The target is a blue light sensor protein from Comamonas.

Target sequence: MKHLLGCFLYHSEIASDASTSCVADITRVSRRFNEAHGITGILIFDGQRFVQYMEGPQQQVIALAKKISLDNRHTNFTAQHEARGITSRLFSGWTMAYLSVEDAEPLAQMWVVDGDAAMSCLQQLLPMLDAA

Starting binder sequence: MTALQKFNKELLEAIKSKEARKEIIKTATLLAKIFLAQIKLNIALQARSDDKEKQENHENLITAYTAMLAFARRTIAITRNYERSQQ

Predicted complex (target, then binder):
Amino acid sequence: MKHLLGCFLYHSEIASDASTSCVADITRVSRRFNEAHGITGILIFDGQRFVQYMEGPQQQVIALAKKISLDNRHTNFTAQHEARGITSRLFSGWTMAYLSVEDAEPLAQMWVVDGDAAMSCLQQLLPMLDAA
Amino acid sequence: MTALQKFNKELLEAIKSKEARKEIIKTATLLAKIFLAQIKLNIALQARSDDKEKQENHENLITAYTAMLAFARRTIAITRNYERSQQ
Repeated sequence: MKHLLGCFLYHSEIASDASTSCVADITRVSRRFNEAHGITGILIFDGQRFVQYMEGPQQQVIALAKKISLDNRHTNFTAQHEARGITSRLFSGWTMAYLSVEDAEPLAQMWVVDGDAAMSCLQQLLPMLDAA
Repeated sequence: MTALQKFNKELLEAIKSKEARKEIIKTATLLAKIFLAQIKLNIALQARSDDKEKQENHENLITAYTAMLAFARRTIAITRNYERSQQ
């Protein structure tokens, strides 16, 4: 039986009472957890908004999406795209990324789209990111 | 009032000036570039280290610079949100 892969894309906002140090904690813990569980993707922060695409073993992605949706360090969690039984990954690892442009609101485009349009918007955003 | 709440309140007063908004965005953008460069450097140095103590020091620096980078990005976002509300 083939190992099933899934993916999940969401956006949210950092909670107004959360310290920005929570971004550092999230990044450190997520890198270790995702590496251990075969989850690849990207988490983007623009100073207010989060966008994450994650892919991996279908049950792990579903469980992680549920856990993230209940995390009180962000609000307005909105699922934008979900797929089960995907045939290939878009990312070789998991990384945190930041915007490389000074004046634009590039993540604002993510707020108004979902489904395949949201995936297309994410891919158009990638050249504007500076990942670490 | 938390330190973050106090900082945000003072920032919101300062950014009422268009000149202050320009300087704040310029400075925070420069700092964000520096912090990201430090994150990348320390990730590379951590990967080359065989010493557990040195690896932990690099991890602590990566965490600290990530928090500083997030703070700089947050400051830019608050300032730009205010600017848009005036248009």

All structures and binding effects described here are computed predictions, not measurements.

In trial 1, the binder bearing Ala70Gly is predicted to fall far short of the starting design, which serves as the initial reference. Ala70, on binder helix 3, rests against the target's Thr20, Val23 and Phe45. With glycine there, the model finds no reliable placement for the binder. Losing the methyl group probably leaves a gap in a nonpolar patch, and glycine's flexibility may also weaken the helix. Ala70 stays.

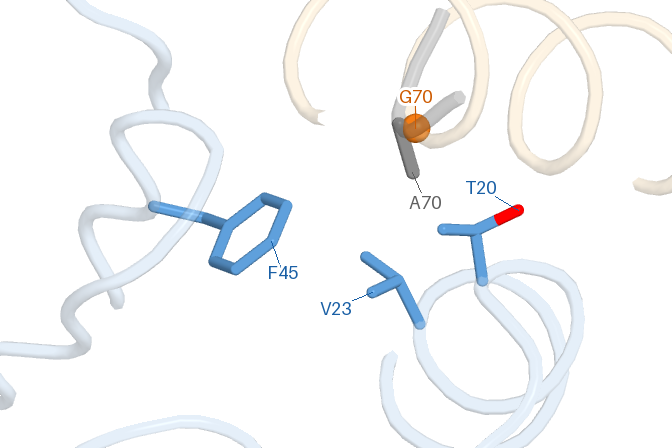
Ala70Gly beside target Thr20, Val23 and Phe45, with the old side chain in gray, the new one in orange and target residues in blue. In every panel, a dashed line is a polar contact in that particular model; a bond that most other predictions lack is treated as absent in the text.

Trial 2 makes the replacement Arg73Leu, and per the model, binding moves upward. The arginine, on helix 3, only brushes the target around Phe45 and Tyr98, whereas leucine settles against both rings. A nonpolar side chain plausibly suits this aromatic surface better than a charged one that prefers water. Elsewhere, binder Glu56 gains salt bridges to target Arg28 and Arg32, and binder Glu59 pairs with the same Arg28. This variant becomes the reference.

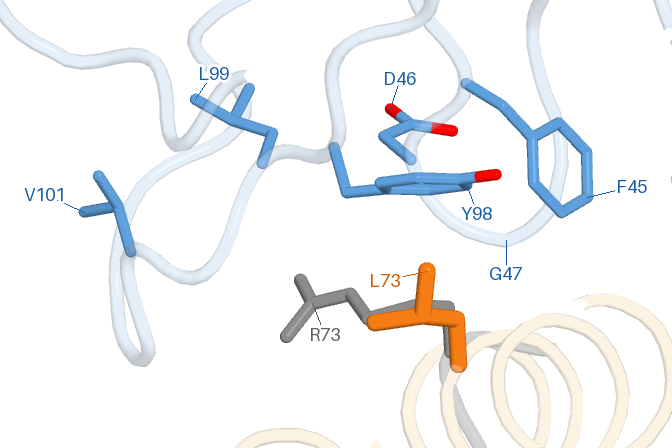
Arg73Leu among target residues including Phe45 and Tyr98.

In trial 3, the Leu36Lys + Leu73Arg + Arg80Lys form is expected to grip the target far less tightly than the reference. On helix 2, binder Lys36 gains a salt bridge to target Asp130 but loses target Tyr98. Binder Arg73 gives up leucine's aromatic contacts, and binder Lys80 trades a hydrogen bond and salt bridge with target Glu102 for contact with target Val101. Trial 2 makes position 73 a likely contributor, although the three effects are not separated here. None is kept.

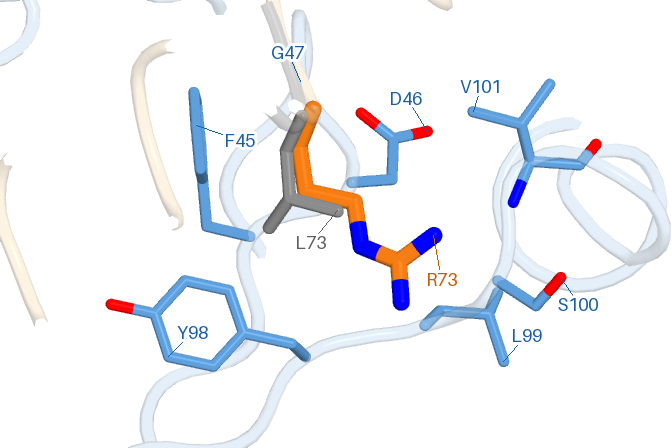
Leu73Arg with target Phe45, Tyr98 and their neighbors.

In trial 4, the binder bearing Ala67Gly + Phe71Ile is predicted to perform much like the reference. Both sites lie on helix 3. Glycine loses alanine's contact with target Ser21, while isoleucine leans on target Thr20, which phenylalanine only grazes. The effects may be small or may offset each other. Glycine thus appears tolerable at position 67 in this pairing, in contrast to position 70. The reference is unchanged.

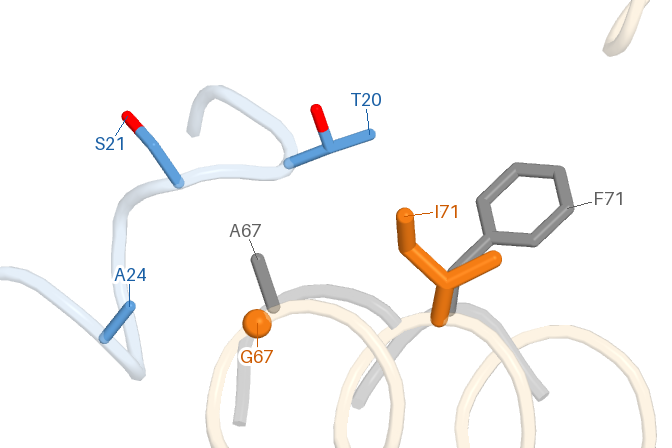
Ala67Gly + Phe71Ile near target Thr20, Ser21 and Ala24.

Trial 5 introduces Ile43Ser, and modelled binding moves neither up nor down appreciably. Ile43, on binder helix 2, touches Ala132 at the end of the target chain. The small, polar serine hardly reaches it, but binder Ile39 takes up the contact, which may explain the tolerance. Ile43 is retained.

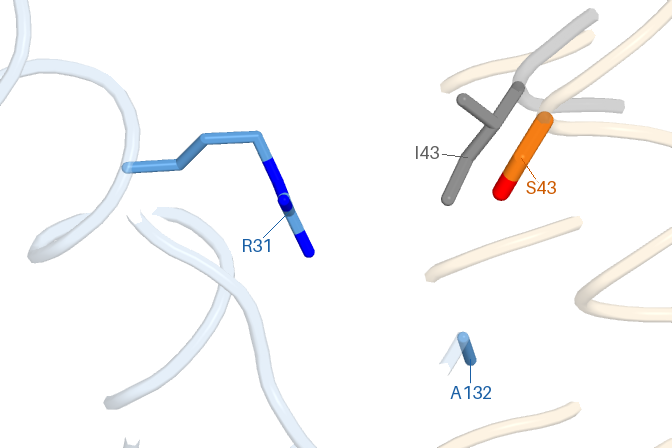
Ile43Ser near target Arg31 and Ala132.

In trial 6, the Leu4Glu + Leu36Phe form is predicted to grip the target more tightly. Leu4, on binder helix 1, has no steady partner in the reference, whereas glutamate hydrogen-bonds to target Ser19 and Thr20, including the latter's backbone. A carboxylate is a good acceptor for hydroxyl and amide groups. Binder Phe36 keeps leucine's contacts with target Tyr98 and Asp130 and extends to Ala131 and Ala132. Either the polar bonds or the broader packing could account for the gain, and both replacements enter the reference.

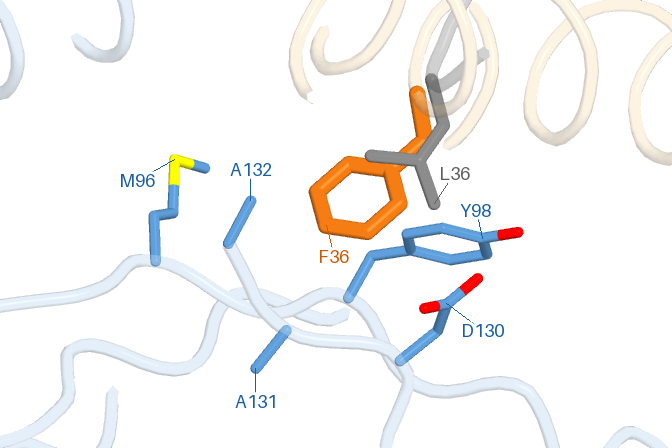
Leu36Phe with target Met96, Tyr98, Asp130, Ala131 and Ala132.

In trial 7, the binder bearing Leu73Arg alone is predicted to underperform the reference by a wide margin. Arginine still lies against target Tyr98 and even hydrogen-bonds to the backbone of target Leu99, but it loses target Phe45. Together with trial 2, this isolates the preference for leucine over arginine. A new hydrogen bond apparently cannot repay the loss of nonpolar packing here. Leu73 stays.

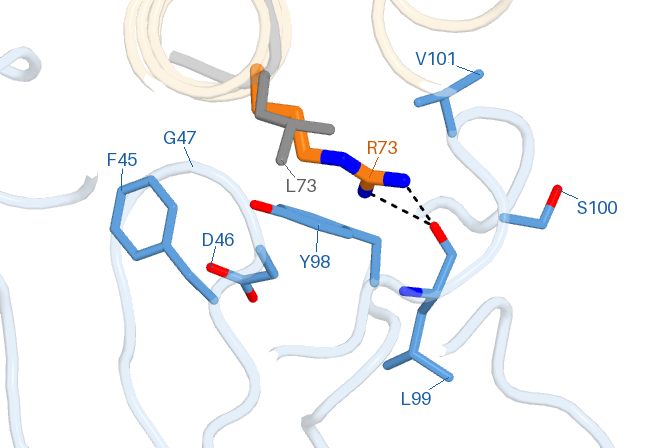
Leu73Arg among target residues including Phe45, Tyr98 and Leu99.

Trial 8 combines Phe36Ser + Phe71Trp + Leu73Pro, and computed binding moves sharply downward. Of the target residues that phenylalanine covers, binder Ser36 keeps only Tyr98. Binder Trp71 adds a hydrogen bond to target Thr20. Binder Pro73 touches target Phe45, Asp46 and Gly47 but loses Tyr98, and because proline lacks a backbone amide hydrogen, it may also distort helix 3. Positions 36 and 73 are both plausible causes, and the set is discarded.

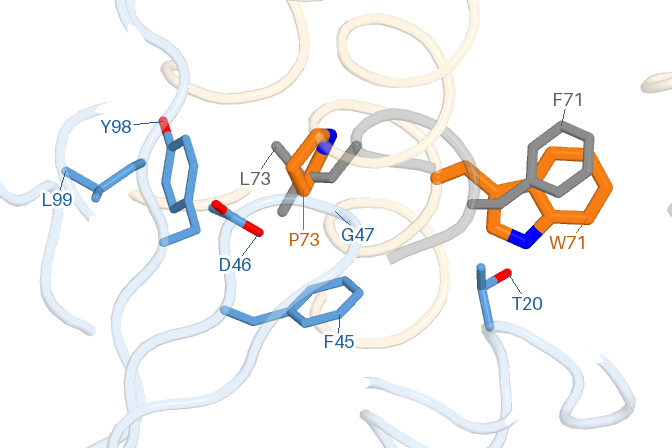
Leu73Pro + Phe71Trp near target residues including Thr20, Phe45 and Tyr98.

In trial 9, the Ala70Thr + Phe71Asp + Arg74Glu form is expected to hold the target less tightly. Binder Thr70 keeps target Val23 and Phe45 but loses Thr20, and binder Asp71 remains peripheral. Binder Glu74 lacks arginine's hydrogen bond to the backbone of target Gly47. Binder Glu4 also loses its hydrogen bonds to target Ser19 and Thr20, perhaps because the new acidic groups repel it. The reference stands.

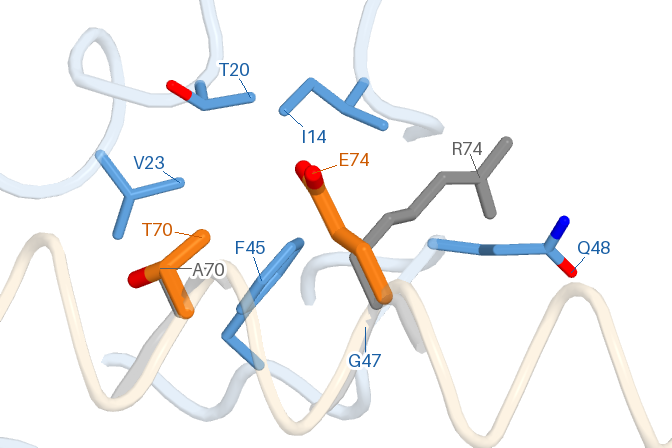
Ala70Thr + Arg74Glu with target residues including Thr20, Val23, Phe45 and Gly47.

In trial 10, the binder bearing Ala70Arg + Arg80Gln is predicted to do far worse than the reference. No trustworthy bound arrangement emerges, so the new contacts cannot be read. In the reference, binder Arg80 only skims target Glu102, while binder Ala70 nestles against target Thr20, Val23 and Phe45. Forcing a long, charged side chain into that small space is the likelier cause, though it is not tested alone. Neither replacement is kept.

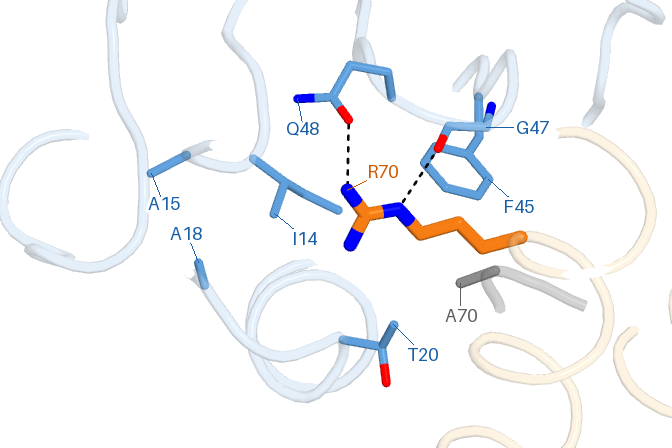
Ala70Arg among target residues including Ile14, Thr20 and Phe45.

Trial 11 makes Lys40Arg, and per the model, binding stays about level. Lys40, on binder helix 2, forms a salt bridge with target Asp130 and lies against target Ala132. Arginine preserves the charge but neither contact, merely grazing target Ala131. The salt bridge seems to contribute little, as is common when water competes for the charges. Lys40 is retained.

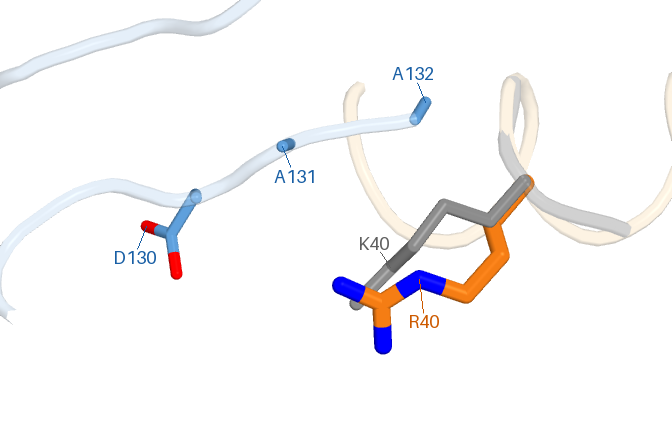
Lys40Arg beside target Asp130, Ala131 and Ala132.

In trial 12, the Lys40Gln + Arg74Ser form is predicted to grip about as tightly as the reference. Glutamine gives up the salt bridge to target Asp130. Serine loses both the packing against target Thr20 and the hydrogen bond to target Gly47. A salt bridge gained between binder Glu59 and target Arg28 may compensate, but neither of the replaced basic residues appears indispensable. The reference is unchanged.

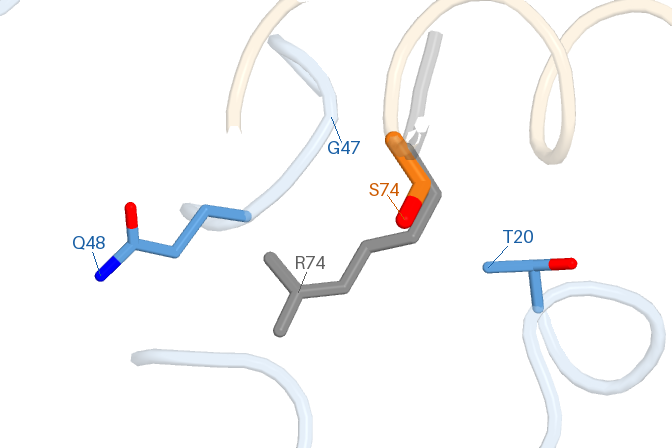
Arg74Ser near target Thr20, Gly47 and Gln48.

In trial 13, the binder bearing Ile43Leu performs like the reference in the prediction. Leucine keeps the contact with target Ala132 and also reaches target Arg31, which in turn loses its polar bonds to binder Gln46 and Glu59. This looks like an exchange of contacts with little net value, and it is not carried forward.

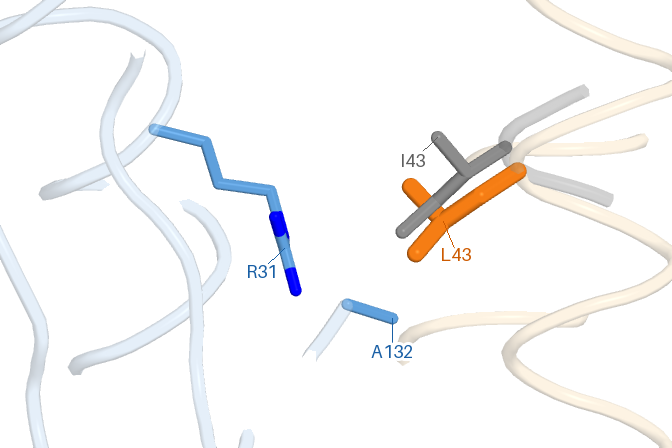
Ile43Leu with target Arg31 and Ala132.

Trial 14 introduces Asn60Asp, and modelled binding shows no clear move in either direction. Asn60, on binder helix 3, hydrogen-bonds to target Arg28, and aspartate turns that link into a salt bridge. The added attraction may be offset by the cost of stripping water from a charge, or by the nearby binder Glu56 and Glu59. Asn60 stays.

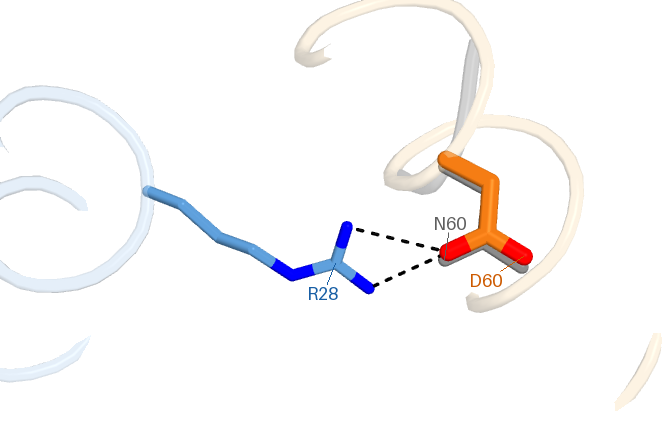
Asn60Asp beside target Arg28.

In trial 15, the Phe36Met + Asn60Asp form is expected to hold the target about as tightly as the reference. Aspartate again pairs with target Arg28, and methionine covers the same target residues as phenylalanine: Tyr98, Asp130, Ala131 and Ala132. Since Asn60Asp is neutral alone, position 36 seems to accept a long nonpolar side chain without needing a ring. The reference stands.

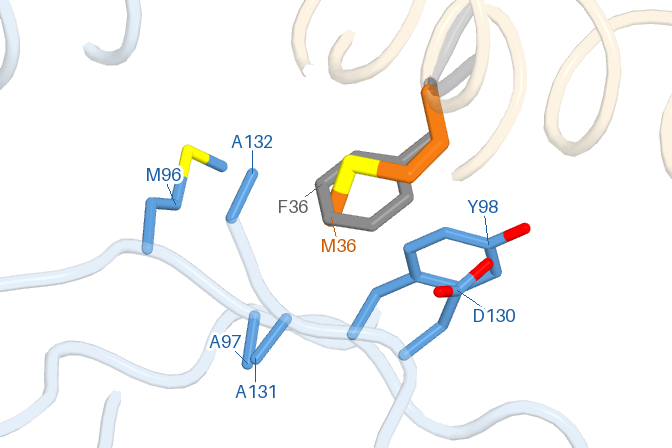
Phe36Met with target Met96 to Tyr98 and Asp130 to Ala132.

In trial 16, the binder bearing Phe36Met + Ile43Leu + Thr66Val is predicted to roughly match the reference. Methionine now engages only target Tyr98 and Asp130, while leucine maintains the contact with target Ala132. On helix 3, valine keeps threonine's contacts with target Val23 and Ala24 and adds Met96. The two side chains have similar shapes, so fit may matter more at position 66 than the hydroxyl does. None is adopted.

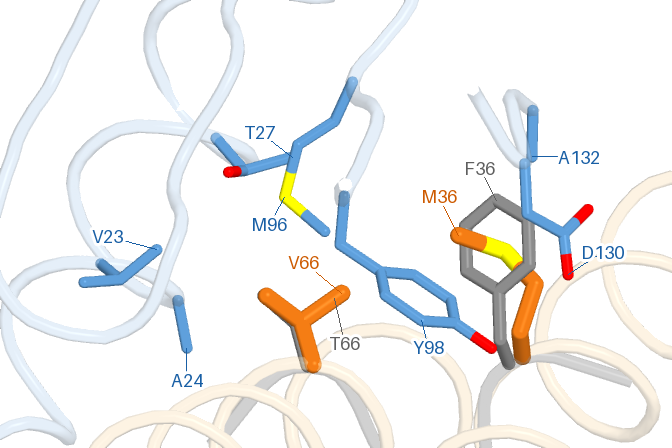
Phe36Met + Thr66Val among target residues including Val23, Ala24, Met96 and Tyr98.

Trial 17 combines Lys33Glu + Ile43Val + Leu69Trp, and computed binding moves upward. On helix 3, tryptophan spreads across target Ala97 and Tyr98, where leucine meets only Tyr98. Binder Glu33 replaces a lysine with no steady partner and just skims the target, while binder Val43 loses target Ala132. Binder Phe36 and Ile39 also come to rest against target Met96. The broad indole ring offers an appealing explanation, but no variant isolates it. All three replacements enter the reference.

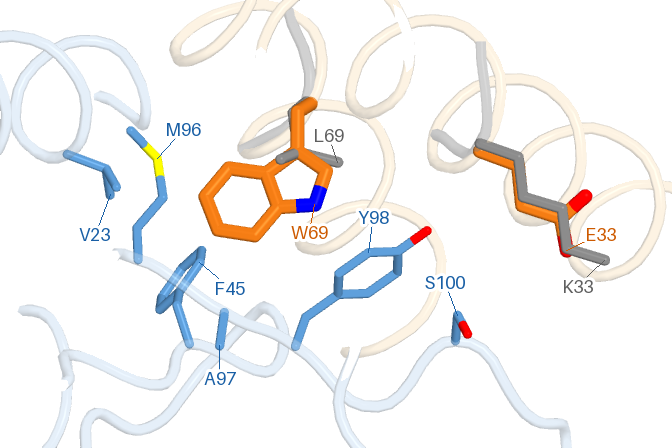
Leu69Trp + Lys33Glu with target residues including Met96, Ala97, Tyr98 and Ser100.

In trial 18, the Asn60Tyr form is predicted to grip about as tightly as the reference. Tyrosine loses asparagine's hydrogen bond to target Arg28 and finds no lasting partner. A hydrogen bond, a salt bridge and no steady contact all give similar outcomes at position 60, which suggests that it contributes little. Asn60 is retained.

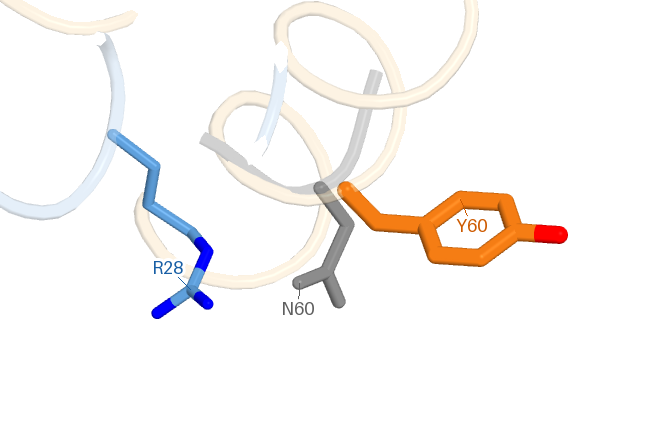
Asn60Tyr beside target Arg28.

The best design overall is the one from trial 17, which is predicted to bind far better than the start. It carries Leu4Glu + Lys33Glu + Leu36Phe + Ile43Val + Leu69Trp + Arg73Leu.

Final binder sequence: MTAEQKFNKELLEAIKSKEARKEIIKTATLLAEIFFAQIKLNVALQARSDDKEKQENHENLITAYTAMWAFALRTIAITRNYERSQQ

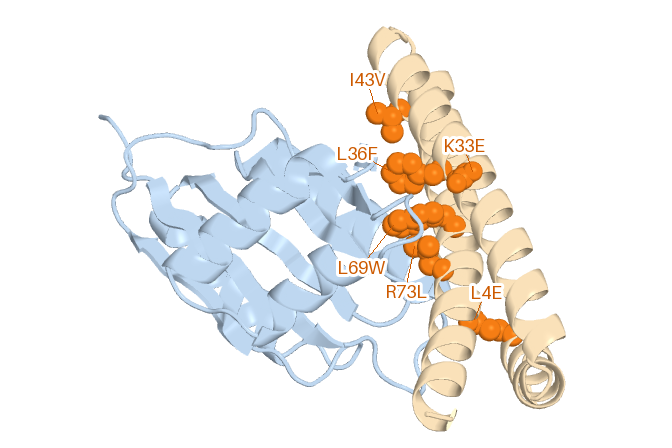
The whole final complex, with the target in pale blue, the binder in pale orange and the side chains that differ from the start as orange spheres.

The predictions favor a binder that covers the target's nonpolar surface around Val23, Phe45, Met96 and Tyr98 with side chains of suitable size. The clearest evidence is on binder helix 3: alanine at position 70, where every variant with another residue fares worse, and leucine at 73, against the two aromatic rings. They also favor a large nonpolar residue at 36, either phenylalanine or methionine, tryptophan at 69, and glutamate at 4 to accept hydrogen bonds from target Ser19 and Thr20. The gains at those three positions come only in combination with other replacements, so their individual shares are uncertain.

Binder positions 40, 43 and 60 tolerate varied side chains, and adding a salt bridge at 60 or removing one at 40 changes predicted binding little. What the predictions disfavor is disturbing the nonpolar center: glycine at 70 and arginine at 73 most clearly, and, judging from combined replacements, larger residues at 70, proline at 73, and small polar or charged residues at 36.